The target is an Spx/MgsR family RNA polymerase-binding regulatory protein from Spirosomataceae. The site spans strands, helices and loops, and mixes hydrophobic side chains with aspartates and lysines.

Target sequence: MITIYGIPNCDMIKKTMDWFKANNIVYQFHDYRKEGISAEKLKEWISQAPLDKVFNKNSTTYKELPEEVKNAIVDEESAIKAMMESTSIIKRPIVDDNGKLMVVGFKADQFKVIFTPDAQ

The binder is a nanobody, numbered sequentially rather than by an antibody scheme, and it starts as: EVQLVESGGGLVQPGGSLRLSCAASRFLSRYPYTYWVRQAPGKGLEWVSEINVILDYTKYPDSVKGRFTISRDNAKNTLYLQMNSLRPEDTAVYYCAARRITYSGRSRIVEEYRGQGTLVTVSS

Co-folded model of the target and the binder:
Amino acid sequence: MITIYGIPNCDMIKKTMDWFKANNIVYQFHDYRKEGISAEKLKEWISQAPLDKVFNKNSTTYKELPEEVKNAIVDEESAIKAMMESTSIIKRPIVDDNGKLMVVGFKADQFKVIFTPDAQ
Amino acid sequence: EVQLVESGGGLVQPGGSLRLSCAASRFLSRYPYTYWVRQAPGKGLEWVSEINVILDYTKYPDSVKGRFTISRDNAKNTLYLQMNSLRPEDTAVYYCAARRITYSGRSRIVEEYRGQGTLVTVSS
């Protein structure tokens, strides 16, 4: 089961959901703001890809953190805690298939290659 | 389906190097997850390397980490395994594999293809 993680008012999330609909692929949506994120899910993702693929150091939220808070983020466990406390620090969209990390970010040409079968 | 053909195996002395190639008949770019496995005589399959070009990572078990390097050239439809500092226990038939998961409606389709293998013998 495909799950798209993000926030609903983000243009890239809307494009992602629209892409799956247009390609007749069933998905669920996980709204970071309503549902938060578990430590177990974050650990699952960072076991499959480098932390930098999940953790968004370019987010305004991260950049505006107090310096002492940023300095406390020194390992995977502290990064997970920061992401749970502020889901804006998590990259979006993330596309997950029953715990398998499929992609991070939306690119329509890449999605066609990854998710759709060859011509019928 | 994709056909995979390994080459570059042979006899090499301990400490030597070999570069294995895996030529795909088409569409390697449609398989973001590609990897090498090996089978030593009388043993099961052992995973030795993987590359995921979507998530931008490579992985290796401790037994080959630092000695083996996987790489991929999508334009040439070719996967490579550079093997350095070879040891007698690296003797095996090496197989490349390509895997993808695609979707239609609720259907989840797993496709995995594996080559016929190329023999690597590490011996004096």
């Amino acid at each position: 089961m495909i799950t798209i993680y993000g926030i609903p008012n983000c243009d890239m999330i809307k494009k992602t959901m629209d892409w799956f609909k247009a390609n007749n692929i069933v998905y669920q949506f996980h709204d970071y703001r309503k549902e938060g994120i578990s430590a177990e899910k974050l650990k699952e993702w960072i076991s499959q890809a480098p932390l930098d693929k999940v953790f968004n150091k370019n987010s305004t939220t991260y950049k505006e953190l107090p310096e002492e808070v940023k300095n406390a983020i020194v390992d995977e466990e502290s990064a997970i805690k920061a992401m749970m406390e502020s889901t804006s620090i998590i990259k979006r969209p993330i596309v997950d298939d029953n715990g398998k990390l499929m992609v991070v970010g939306f690119k329509a040409d890449q999605f066609k290659v990854i998710f759709t079968p060859d011509a019928q | 389906e994709v056909q995979l053909v390994e080459s570059g195996g042979g006899l090499v002395q301990p400490g030597g190097s070999l570069r294995l190639s895996c030529a795909a008949s088409r569409f390697l770019s449609r398989y973001p997850y590609t990897y090498w496995v090996r089978q030593a005589p009388g043993k099961g399959l052992e995973w030795v390397s993987e590359i995921n070009v979507i998530l931008d990572y490579t992985k290796y078990p401790d037994s080959v980490k630092g000695r083996f390097t996987i790489s991929r050239d999508n334009a040439k439809n070719t996967l490579y395994l550079q093997m350095n500092s070879l040891r007698p226990e690296d003797t095996a038939v090496y197989y490349c594999a390509a895997r993808r998961i695609t979707y239609s409606g609720r259907s989840r389709i797993v496709e995995e293809y594996r080559g016929q293998g190329t023999l690597v013998t590490v011996s004096s």

All structures and binding changes here are computed, not measured. Each variant is built on the best design so far, which I'll call the template, and mutations are always on the binder.

G105N replaces a CDR3 glycine whose backbone hydrogen-bonds to the backbones of target Asn24 and Val26. Against the template, it is predicted to make a poorer binder. The asparagine holds no steady contact, probably because the backbone pairing needs a conformation that comes most easily to glycine.

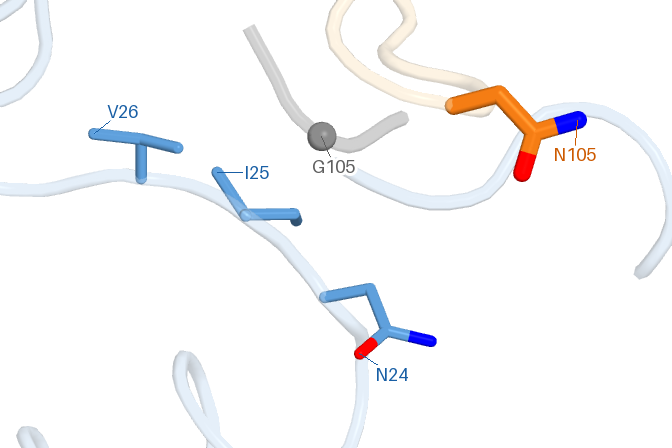
G105N, with the old residue in gray, the new one in orange, and target Asn24, Ile25 and Val26 in blue. The close-ups each come from a single predicted structure, whose polar contacts are dashed; the text counts only contacts that most of the models share.

I54F changes a CDR2 isoleucine resting on target Val103, Gln110 and Ile114. Predicted binding: far below the template's. The binder can no longer be placed reliably, which suggests that hydrophobicity alone is not enough at this position.

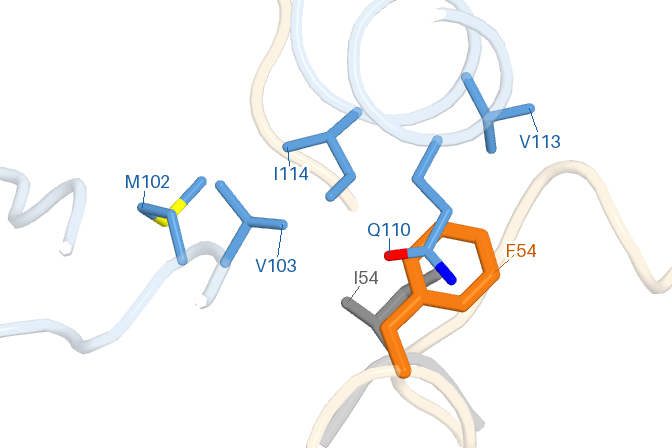
I54F beside target Val103, Gln110 and Ile114.

S29Y and Y103K come together. Binder Ser29 only grazes target Val113, while binder Tyr103 sits among target Ile2, Ile25, Met102 and Phe115, hydrogen-bonding to Asp97 and pairing backbones with Phe115. Modelled binding is far weaker than the template's, with no dependable pose. I suspect the cost of putting a charge into a largely greasy pocket, though neither mutation is tested alone.

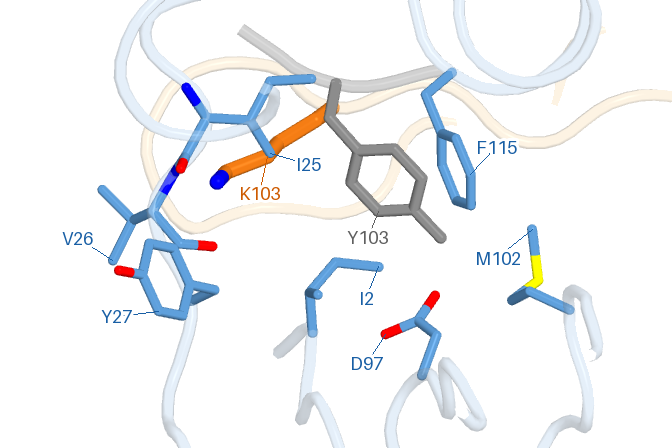
Y103K laid onto the earlier design's pose, among target Ile2, Ile25, Asp97, Met102 and Phe115.

T102S and G105Q alter the threonine lying along target Phe115, Thr116 and Pro117, and the backbone-pairing glycine. In a word, the prediction is worse. The serine keeps only target Pro117, and the glutamine bonds to Asn24 but not Val26, so both mutations may loosen the loop's hold.

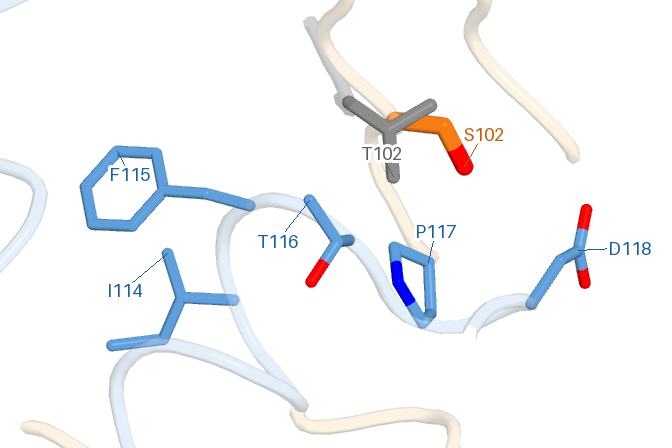
T102S against target Phe115, Thr116 and Pro117.

I109V trims a CDR3 residue that just brushes target Pro117. It is predicted to leave binding about unchanged, and the template stays. The valine has no lasting contact, consistent with a peripheral position.

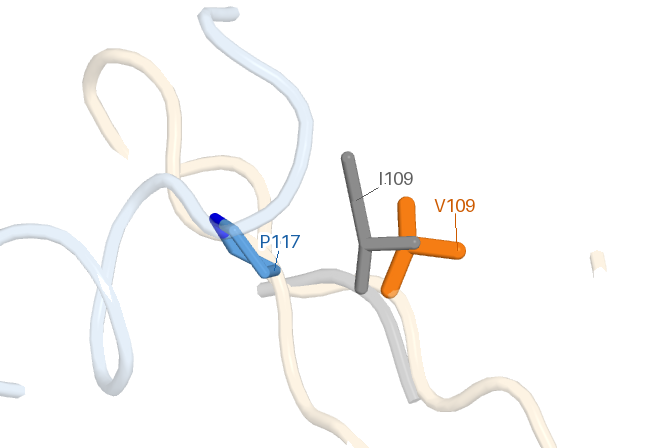
I109V near target Pro117.

L55Y and T102L change a CDR2 leucine touching target Leu101 and the threonine on target Phe115 to Pro117. Computed binding: down against the template. The tyrosine spreads along target Leu101 to Val104 and hydrogen-bonds to that strand's backbone, but the new leucine keeps only Pro117, and binder Ile54 loses target Val103. The added contacts apparently don't repay the losses.

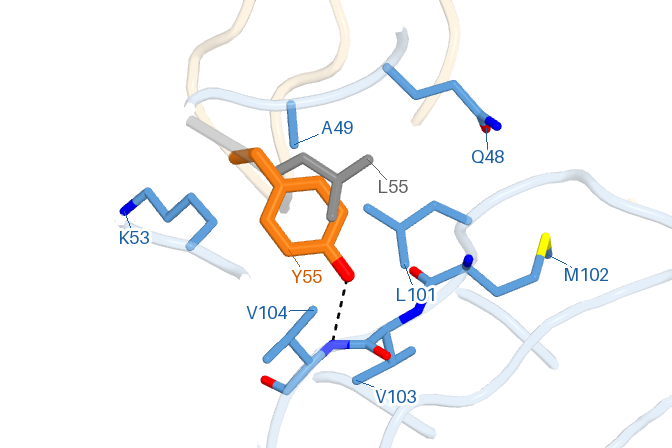
L55Y beside target Leu101, Met102, Val103 and Val104.

T102S is next paired with S104R, at a serine that skims target Asn24. This variant's predicted binding is weaker than the template's. Binder Ser102 holds target Thr116 and Pro117 but loses Phe115, and the arginine gains nothing. Both variants carrying T102S give up that phenylalanine contact, hinting that threonine's methyl group matters.

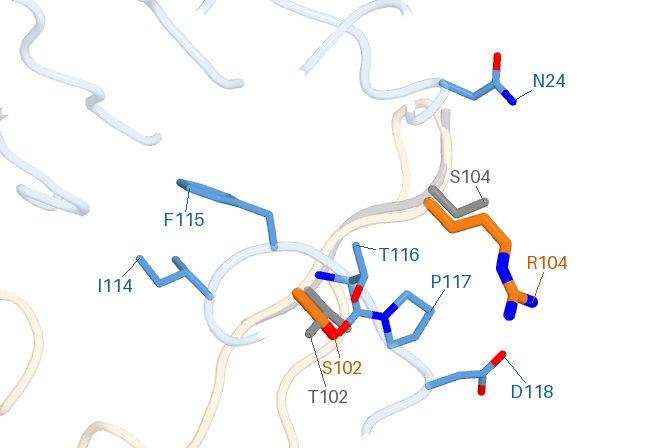
T102S and S104R with target Asn24, Phe115, Thr116 and Pro117.

L55Y and Y103I replace the leucine on target Leu101 and the pocket tyrosine that bonds to target Asp97. In short, the prediction is much worse. No trustworthy pose emerges. Since L55Y keeps a pose in its other pairing, the likelier cause is isoleucine, which offers neither a ring nor a hydroxyl.

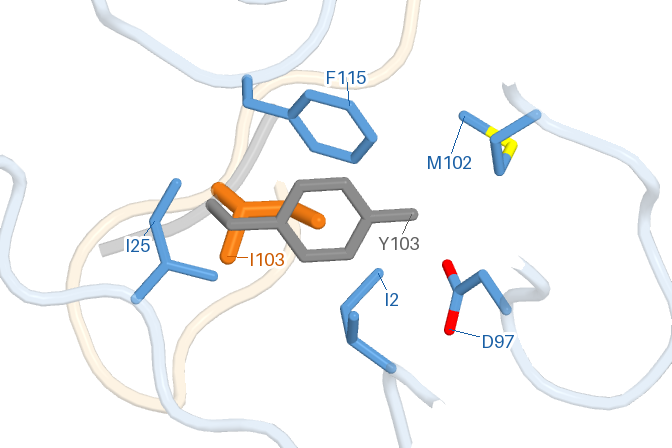
Y103I among target Ile2, Ile25, Asp97, Met102 and Phe115.

R100K and Y103V change an arginine salt-bridged to target Asp118, along with the same pocket tyrosine. The pair is predicted to make a far poorer binder, and its placement is uncertain. Lysine at least preserves the charge, whereas valine would presumably leave much of the pocket empty.

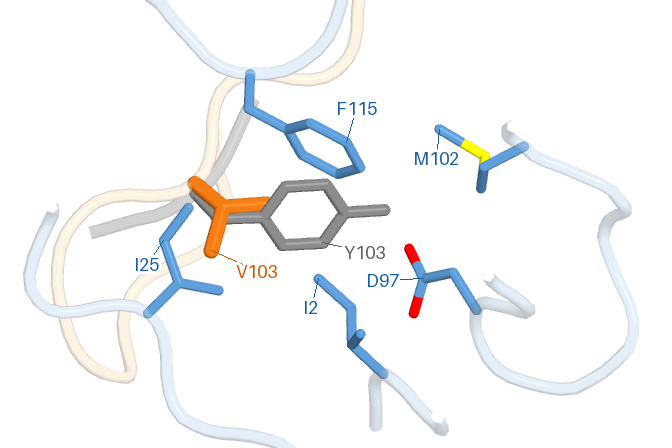
Y103V among target Ile2, Ile25, Asp97, Met102 and Phe115.

D56R and R108L replace an aspartate at the edge of target Lys53 and an arginine salt-bridged to target Asp97. Modelled binding: sharply down, without a reliable pose. Charge could explain either half, since one mutation puts a cation near a lysine and the other removes an aspartate's partner.

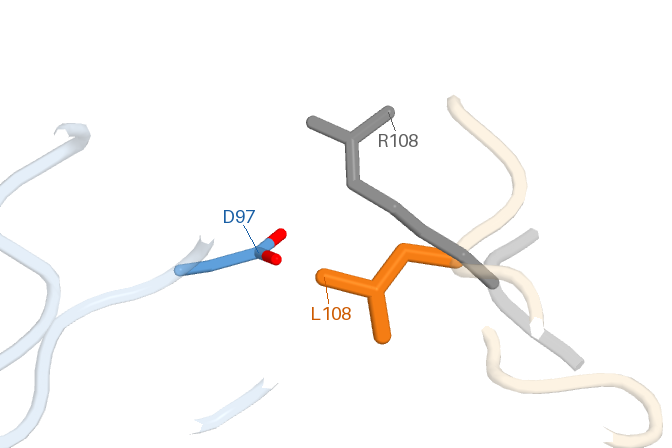
R108L laid onto the earlier design's pose, beside target Asp97.

R30K and I54D alter the CDR1 arginine that touches target Val113 and salt-bridges Asp118, and the isoleucine on target Val103, Gln110 and Ile114. Expected binding is far weaker than the template's. There is no firm pose to inspect, but a carboxylate on a hydrophobic patch looks costlier than an exchange of cations.

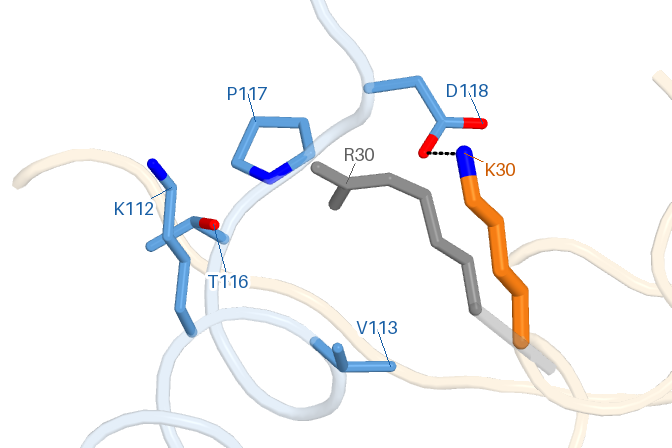
R30K near target Val113, Thr116 and Asp118.

I54W and R106M change that isoleucine and a CDR3 arginine leaning on target Val26. My one-word summary of the prediction is worse. The methionine keeps Val26, while the tryptophan sits on target Gln110, Val113 and Ile114 and leaves Val103. This variant suffers less than I54F despite its larger ring, so shape probably matters more than size alone.

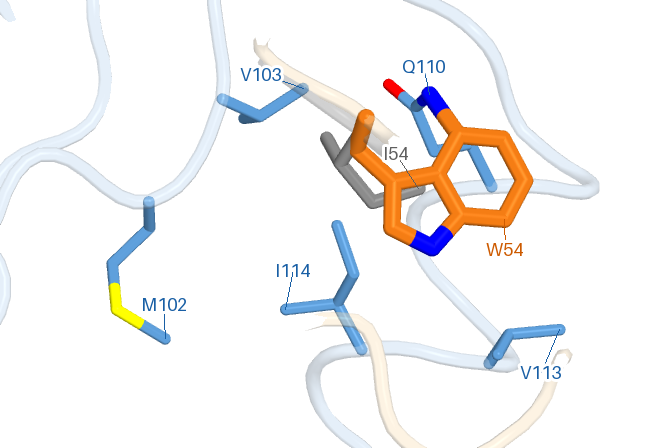
I54W beside target Val103, Gln110, Val113 and Ile114.

S29N and R108W replace the serine grazing target Val113 and the arginine paired with target Asp97. Against the template, they are predicted to give a far poorer binder, with no convincing pose. Both variants that remove binder Arg108 fare this way, which points to its salt bridge, although each carries a second mutation.

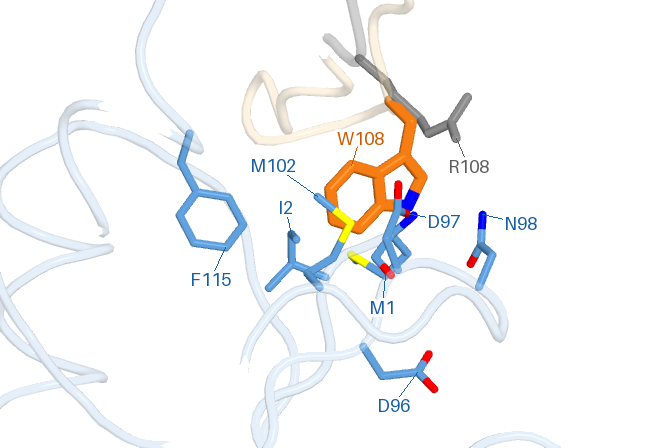
R108W laid onto the earlier design's pose, near target Ile2, Asp97 and Met102.

Y57K replaces a CDR2 tyrosine resting against target Gln48. Predicted binding: up, and this variant becomes the template. The lysine still lies on Gln48, and neighboring binder Asp56 now packs against target Lys53. A slimmer, more flexible side chain may let the loop settle closer.

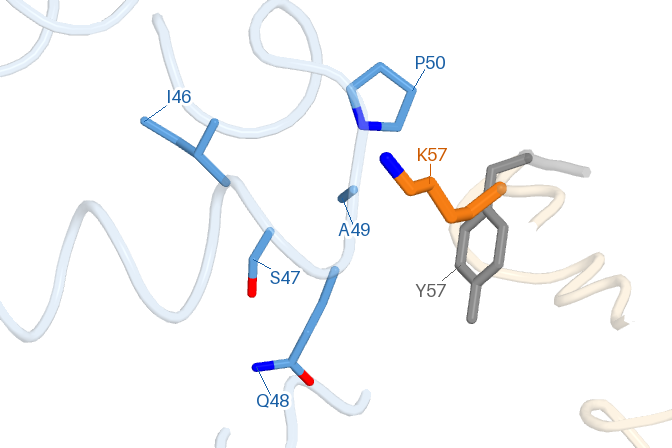
Y57K beside target Ser47, Gln48, Ala49 and Pro50.

T58I and R99K change a threonine with no steady target contact and an arginine close to the like-charged target Lys100. Computed binding is stronger than the template's, so both are carried forward. Neither new residue holds a target contact, and binder Ile54 loses target Gln110, so the contacts say little about the gain. Eased repulsion is one possibility.

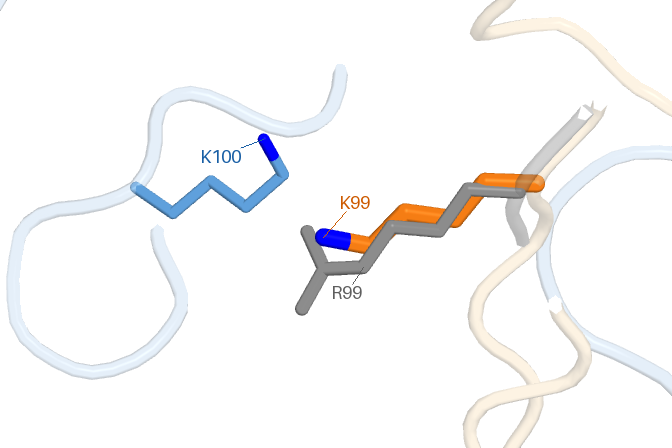
R99K near target Lys100.

T102Y puts an aromatic ring in place of the threonine on target Phe115, Thr116 and Pro117. Put briefly, the prediction is much worse. The tyrosine touches the same residues, but binder Arg100 loses its salt bridge to target Asp118, and binder Gly105 its bond to target Val26. The extra bulk seems to displace the surrounding loop.

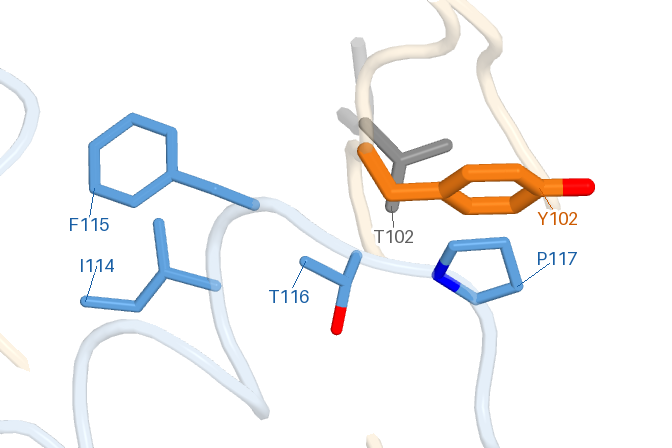
T102Y against target Phe115, Thr116 and Pro117.

L55I and T102M alter the leucine, now on target Ala49 and Leu101, and the same threonine. They are predicted to leave a far poorer binder. The isoleucine keeps those contacts and adds target Gln48, but the methionine holds only Thr116, and binder Arg30 and Arg100 both lose their salt bridges to target Asp118. A poor fit at binder position 102 is again plausible, though L55I may contribute.

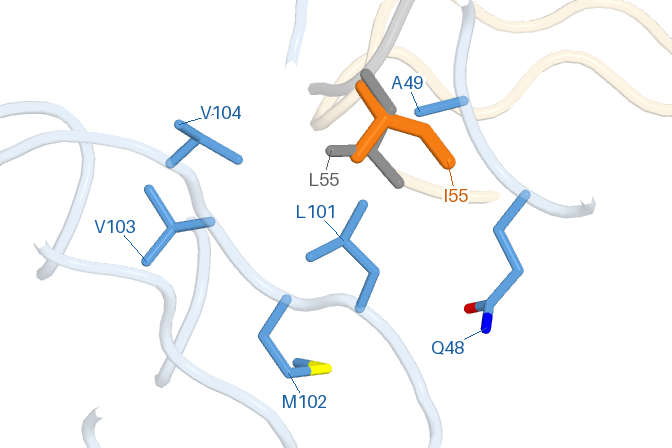
L55I beside target Gln48, Ala49 and Leu101.

Y33W and S104I replace a CDR1 tyrosine on target Lys100 and the serine skimming target Asn24. Modelled binding: up against the template, and both are kept. The tryptophan covers target Lys100 and Met102, the isoleucine meets target Pro117, and binder Ile54 gains a backbone hydrogen bond to target Lys53, although CDR2 gives up some packing on Ala49 and Lys53. Added hydrophobic contact probably helps, but the credit can't be divided between the mutations.

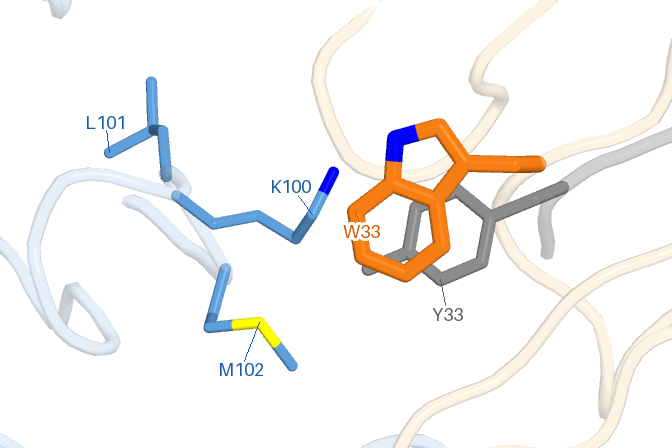
Y33W against target Lys100, Leu101 and Met102.

That variant is the best overall. It carries Y33W, Y57K, T58I, R99K and S104I, has a confidently modelled interface, and is predicted to bind far better than the starting design.

Final sequence: EVQLVESGGGLVQPGGSLRLSCAASRFLSRYPWTYWVRQAPGKGLEWVSEINVILDKIKYPDSVKGRFTISRDNAKNTLYLQMNSLRPEDTAVYYCAAKRITYIGRSRIVEEYRGQGTLVTVSS

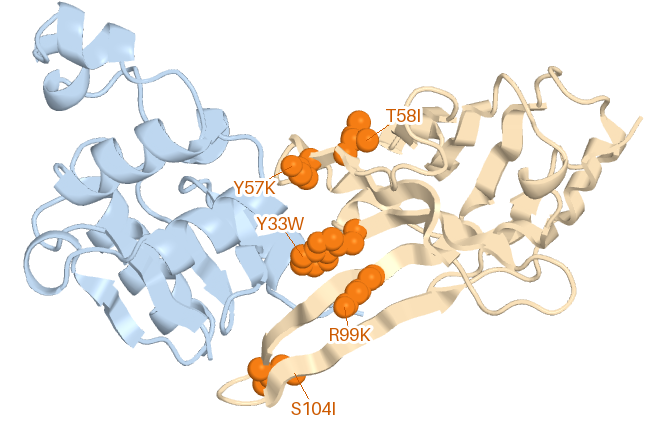
The whole final complex, with the target in pale blue, the binder in pale orange and side chains that differ from the start as orange spheres.

For this target, the predictions favor a conserved CDR3 core. That means a tyrosine at binder position 103 to fill the hydrophobic pocket and bond to target Asp97, a compact, branched threonine at 102 along target Phe115 to Pro117, and a glycine at 105 for backbone pairing. They also favor keeping binder Arg108 opposite target Asp97, binder Arg30 and Arg100 opposite target Asp118, and an aliphatic isoleucine at binder position 54. Single mutations support positions 54, 102 and 105, while the others rest on contacts and paired mutations.

The predicted gains lie around that core: lysine at binder position 57, isoleucine at 58 together with lysine at 99, and larger hydrophobic residues at 33 and 104 together. The things to avoid are aromatic or acidic residues at 54, resizing 102, adding a side chain at 105, and giving up the pocket tyrosine or the salt bridges to the target's aspartates.